# Fitting a nanobody to a Sphingobium head-tail adaptor

How can three flexible loops grip a surface that mixes greasy side chains with polar and charged ones? Covering the greasy ones is favorable, but any polar group stripped of water needs a new partner. This is the problem posed by the head-tail adaptor protein of Sphingobium.

Target sequence: MKSGPRHDLIVIERATITRNPYNEPVETWTEYCREYAAVYYGNGTEQREAAQTQASQVASFEVLANSKTRTISVTDRISFGGGLWDIRSVAPIGRDGVKINAVRAAA

Starting nanobody: EVQLVESGGGLVQPGGSLTLSCAASGFIYNNRLSAWYRQAPGKKRELVAYINGGGDALYMDSVKGRFTISRDNAKNSVYLQMNSLRAEDTAVYYCAKTSSFSPTLGEKSFDYWGQGTLVTVSS

All structures and binding effects here are model predictions, and experiments might disagree. Numbering is sequential along each chain and follows no antibody scheme. Mutations are always in the binder. Each variant is built from and compared with the best design so far, and its mutations carry forward only where stated.

## The three binding loops

Q: The starting nanobody has no reliable placement on the target, so its contacts are unknown. What do Asn31→Lys, Gly53→Val, Asp56→Ile and Phe101→Asp do?

A: They are expected to hurt. Placement stays uncertain, so contacts cannot explain why.

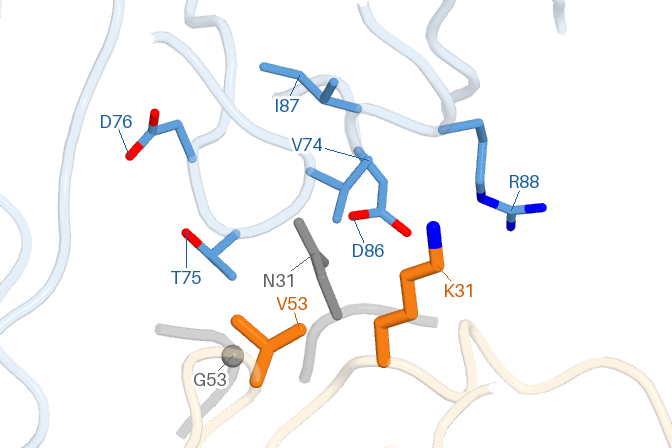
Asn31→Lys and Gly53→Val (old side chains gray, new orange), with target Thr75, Asp86 and Arg88 (blue). Here and below, any dashes link polar atoms that lie close in one sampled model; only those that persist from model to model count as bonds in the text.

Q: What about Phe27→Asp, Ile28→Trp, Ala57→Val and Pro103→Trp?

A: Predicted binding is about the same, and the nanobody still finds no clear position.

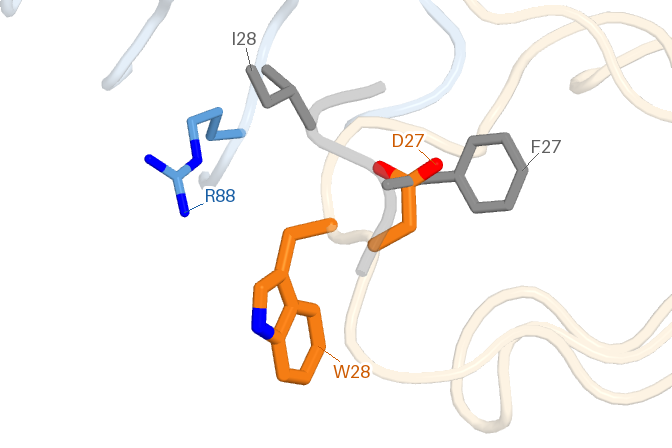
Ile28→Trp and Phe27→Asp with target Arg88, the old binder overlaid on the new pose.

Q: What if only CDR1 changes, through Ile28→Trp and Tyr29→Arg?

A: Little difference is expected, and the docking remains unresolved.

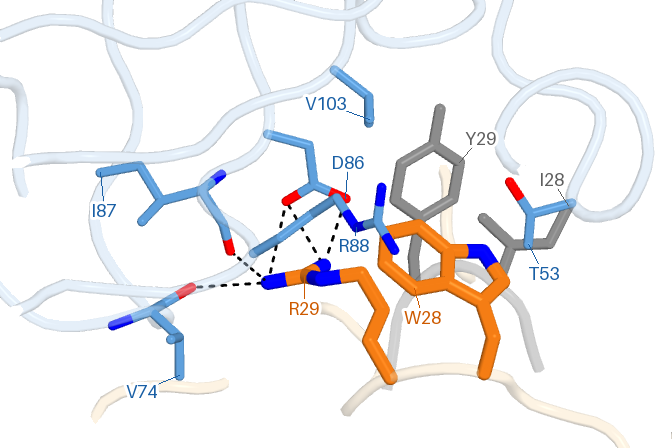
Ile28→Trp and Tyr29→Arg with target Asp86 and Arg88, the old binder overlaid on the new pose.

## CDR2 and CDR3 against the strands

Q: What follows from Gly54→His in CDR2 and Pro103→Glu in CDR3?

A: The pair is predicted to strengthen binding and is kept. A defined interface appears: His54 rests against target Arg14 and hydrogen-bonds to target Thr75, while Glu103 grazes target Val26 and Glu27. Histidine may supply an anchor, and replacing proline frees a backbone NH, but neither effect is isolated.

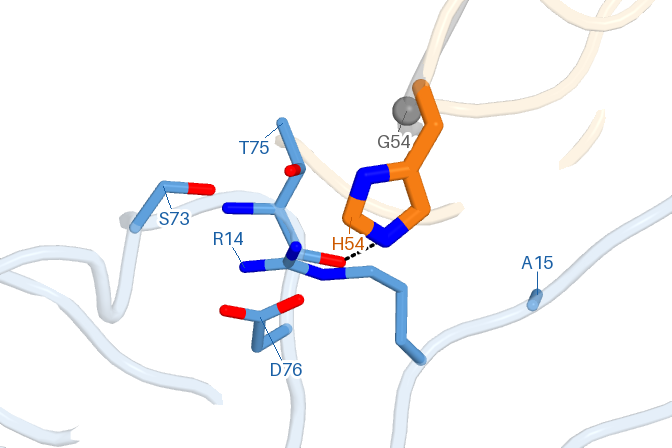
Gly54→His with target Arg14 and Thr75.

Q: Binder Asp56 touches target Thr16 and Ile17, and binder Phe101 covers target Trp29, Arg77, Leu84 and Ala105. Binder Glu103 makes glancing contact, and Thr104 nothing steady. How do Asp56→Glu, Phe101→Tyr, Glu103→Arg and Thr104→Leu fare?

A: They are expected to help, and all four carry forward. On the target, Tyr101 hydrogen-bonds to Asp86, Glu56 bonds to the Ile17 backbone, Arg103 pairs backbones with Glu27, and Leu104 meets Glu24. The added hydrogen bonds plausibly secure both loops.

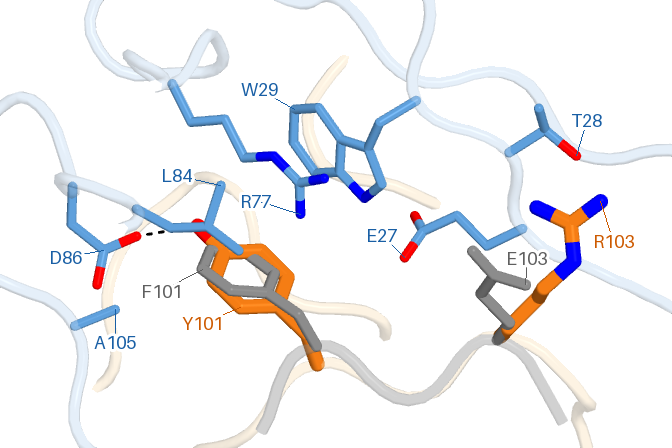
Phe101→Tyr and Glu103→Arg with target Glu27, Trp29, Arg77 and Asp86.

## Around target Ile17 and Asp86

Q: Binder Tyr29 lies against target Asp86, and binder Asn52 against target Ile17. What do Tyr29→Arg and Asn52→Ile bring?

A: They are predicted to strengthen binding greatly, and both are kept. Ile52 spans target Ala15, Thr16, Ile17 and Glu27, Arg29 stays beside target Asp86, and binder Asn30 shifts onto target Trp29 and Asp86. Broader nonpolar packing and complementary charge may both contribute.

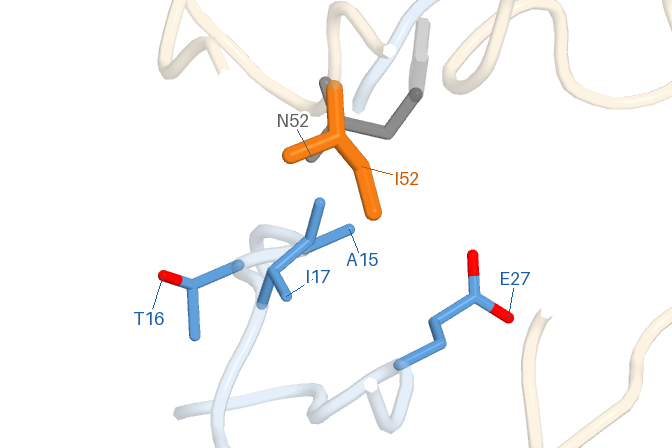
Asn52→Ile with target Ala15, Thr16, Ile17 and Glu27.

Q: Binder Phe27 contacts target Arg88, and binder Tyr50 contacts target Ile17 and Pro25. What happens with Phe27→Leu and Tyr50→Pro?

A: This variant is expected to hurt badly. Leu27 has no lasting contact, and Pro50 retains only target Ile17. The aromatic rings probably provide reach, and proline may also distort the binder's strand.

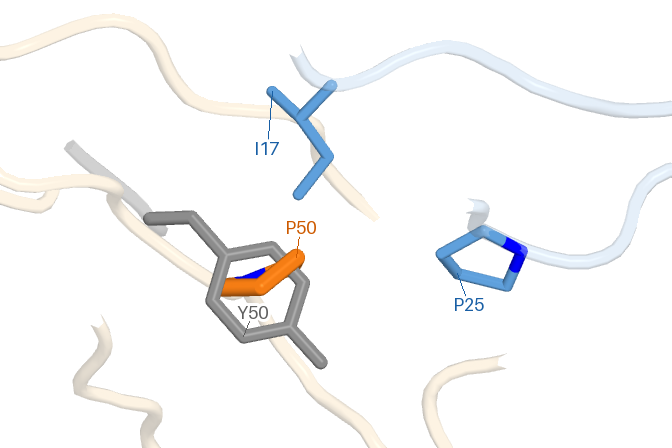
Tyr50→Pro with target Ile17 and Pro25.

## Along target Glu24 to Trp29

Q: Binder Arg103 touches target Val26 and pairs backbones with target Glu27, while binder Gly106 has no steady partner. What do Arg103→Glu and Gly106→Ser change?

A: Binding is predicted to stay about level. The Val26 contact goes but the backbone bond survives, suggesting that it matters more here than side-chain charge.

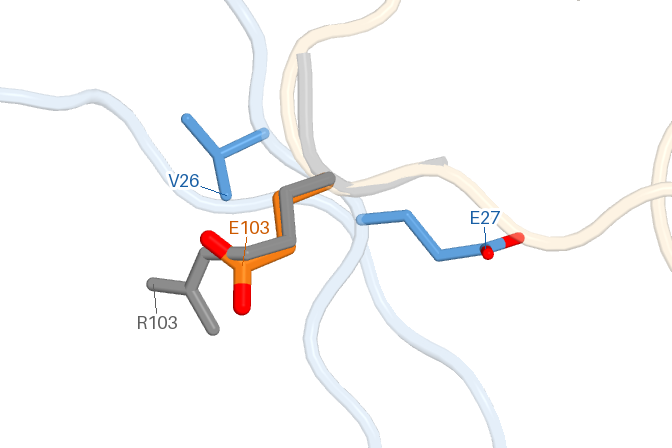
Arg103→Glu with target Val26 and Glu27.

Q: Binder Tyr101 contacts target Trp29, Arg77 and Asp86. Binder Leu105 nestles among target Ile17, Pro25, Val26 and Glu27. How do Tyr101→Phe and Leu105→Val fare?

A: They are predicted to weaken binding sharply, and the complex loses its defined arrangement. Phenylalanine lacks the hydroxyl that bonds to Asp86 and valine is shorter than leucine, so either could be responsible.

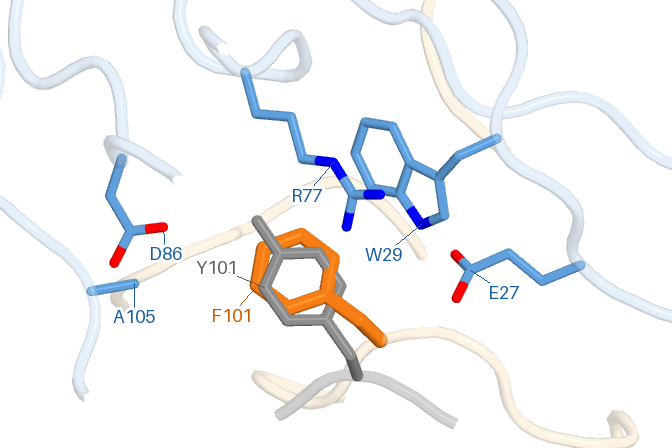
Tyr101→Phe with target Trp29, Arg77 and Asp86.

Q: Binder Arg32 touches target Ala15, Trp29 and Thr75 and forms a salt bridge with target Glu27. Binder Leu104 meets target Glu24. What of Arg32→Phe and Leu104→His?

A: These are expected to hurt severely, leaving no dependable placement. Losing the salt bridge is a plausible cause, though His104 may contribute.

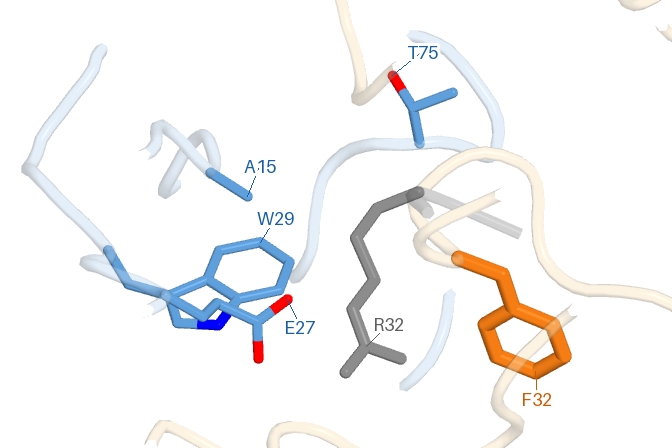
Arg32→Phe overlaid on the earlier pose, with target Ala15, Glu27, Trp29 and Thr75.

## CDR2 and its neighboring loops

Q: Binder Phe27 and Arg29 contact target Arg88 and Asp86, respectively, while binder Tyr50 and Glu56 together cover target Thr16, Ile17 and Pro25. What do Phe27→Met, Arg29→Leu, Tyr50→Asn and Glu56→Asp do?

A: They are predicted to weaken binding. Met27 loses target Arg88, and Asp56 loses the hydrogen bond to target Thr16, perhaps for lack of reach. Leu29 and Asn50 keep their partners, although leucine cannot complement a negative charge.

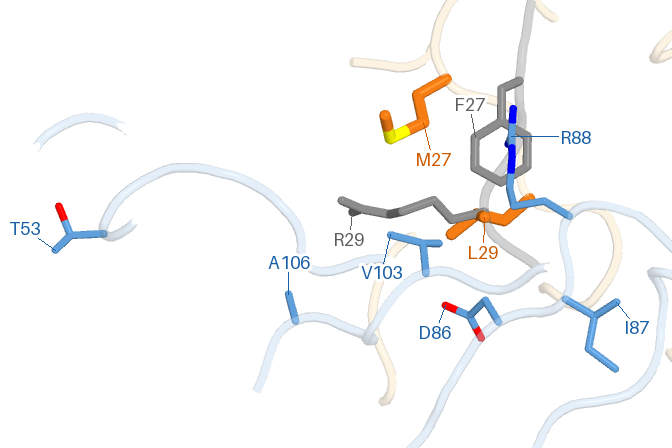
Arg29→Leu and Phe27→Met with target Asp86 and Arg88.

Q: Binder Arg29, Ile52, His54 and Arg103 have target partners including Asp86, Ala15, Arg14 and Val26, respectively. What follows from Arg29→Tyr, Ile52→Asn, His54→Gly and Arg103→Glu?

A: The set is expected to hurt greatly. The nanobody shifts, Asn52 retains only target Ile17, Gly54 loses the hydrogen bond to target Arg14, and Tyr29 just brushes target Asp86. Since an earlier variant tolerates Glu103, the other three are likelier causes.

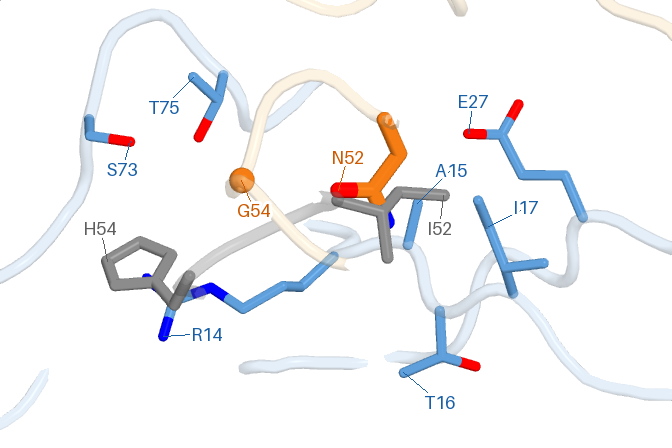
Ile52→Asn and His54→Gly with target Arg14, Ile17 and Thr75.

Q: Binder Asn30, Glu56 and Leu105 hydrogen-bond to the target backbone at Asp76, Ile17 and Pro25, respectively, and binder Leu58 touches target Ile17. How do Asn30→Ser, Glu56→Met, Leu58→Ile and Leu105→Phe fare?

A: They are predicted to weaken binding drastically, with no trustworthy docking left. Lost side-chain hydrogen bonds or crowding by phenylalanine could explain it.

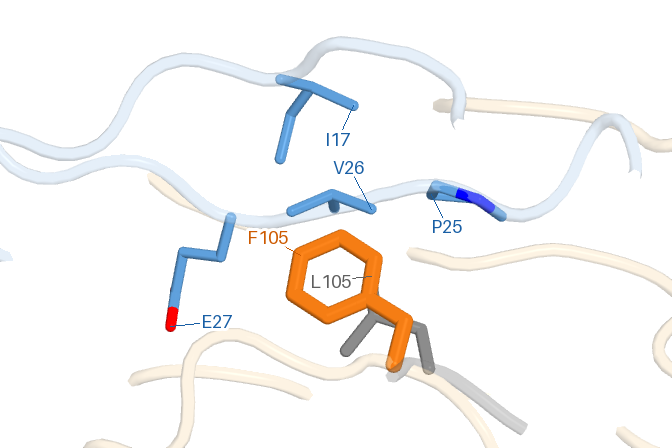
Leu105→Phe with target Ile17, Pro25, Val26 and Glu27.

Q: Binder Phe27 meets target Arg88, binder Ile52 and Leu58 share target Ile17, and binder Arg103 touches target Val26. What about Phe27→Tyr, Ile52→His, Leu58→Tyr and Arg103→Val?

A: This combination is expected to hurt badly, despite a new hydrogen bond from Tyr27 to target Asp86. His52 loses target Ala15 and Glu27, and Tyr58 leaves target Ile17. Aliphatic side chains may fit this patch better than polar rings.

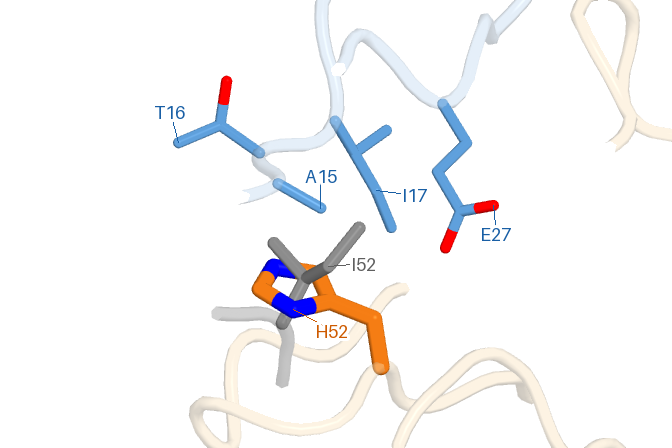
Ile52→His with target Ala15, Thr16, Ile17 and Glu27.

## Target Arg77, Asp86 and Arg88

Q: Binder Tyr101 lies against target Trp29 and Arg77 and bonds to target Asp86, while binder Leu104 touches target Glu24. What do Tyr101→Arg and Leu104→His do?

A: The pair is predicted to weaken binding. Arg101 gains a salt bridge with Asp86 but sits near the positive Arg77, and His104 makes no steady contact. Repulsion and lost packing may outweigh the bridge.

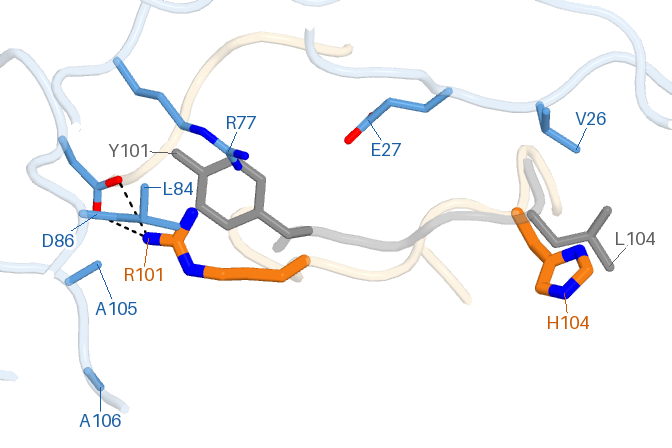
Tyr101→Arg and Leu104→His with target Val26, Arg77 and Asp86.

Q: Binder Arg32 and Tyr101 both touch target Trp29, and pair with target Glu27 and Asp86, respectively. What happens with Arg32→Gln and Tyr101→Phe?

A: They are expected to hurt severely, and placement becomes uncertain. Removing both the charge and the hydroxyl probably deprives two target carboxylates of their partners.

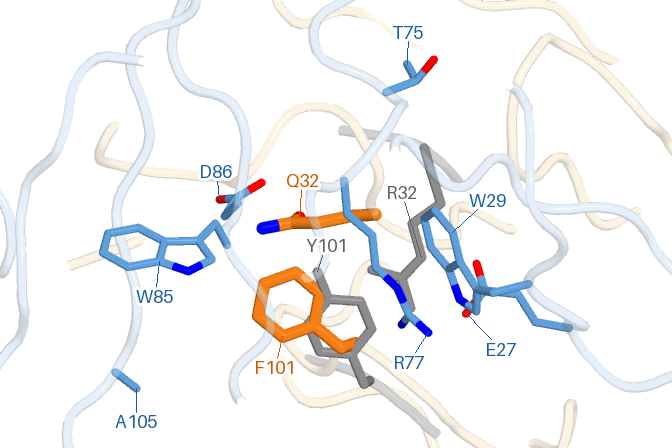
Tyr101→Phe and Arg32→Gln with target Glu27, Trp29 and Asp86.

Q: Binder Arg29 adjoins target Asp86, and binder Leu105 contacts target Ile17 and Pro25 through Glu27. How do Arg29→Glu and Leu105→Ile fare?

A: They are predicted to weaken binding greatly. Ile105 keeps the same partners, while Glu29 forms a salt bridge with target Arg88 but lies near the negative Asp86. Repulsion is a likely cause, though isoleucine's branching may also matter.

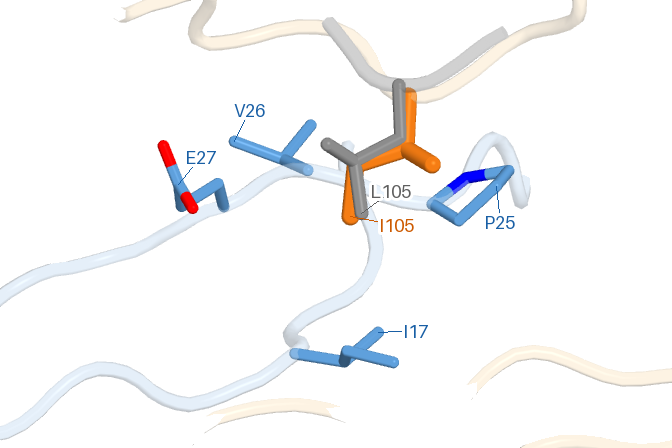
Leu105→Ile with target Ile17, Pro25, Val26 and Glu27.

## The whole interface

The best design overall carries Tyr29→Arg, Asn52→Ile, Gly54→His, Asp56→Glu, Phe101→Tyr, Pro103→Arg and Thr104→Leu. It is predicted to bind far better than the start, through a confidently modelled interface.

Final sequence: EVQLVESGGGLVQPGGSLTLSCAASGFIRNNRLSAWYRQAPGKKRELVAYIIGHGEALYMDSVKGRFTISRDNAKNSVYLQMNSLRAEDTAVYYCAKTSSYSRLLGEKSFDYWGQGTLVTVSS

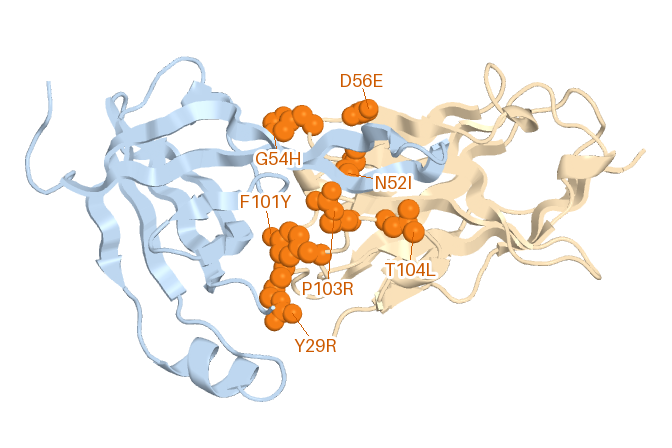
The final complex, with the target pale blue, the binder pale orange and mutated side chains as orange spheres.

The predictions favor nonpolar packing around target Ile17, supplied by binder Ile52, Leu58, Leu105 and the ring of Tyr50. Around it they favor matched polar groups: binder Arg32 for target Glu27, binder Tyr101 and Arg29 for target Asp86, and binder His54 and Glu56 for target Arg14 and Thr16. Binder Phe27, Asn30 and Leu104 complete the surface, while binder position 103 bonds through its backbone and appears to accept either charge.

Because mutations come in groups, these individual roles remain inferences. Taken together, the predictions argue against proline at binder position 50, polar residues at 52, reshaping Leu105, stripping target carboxylates of their partners, and buying a salt bridge at the price of a nearby like charge.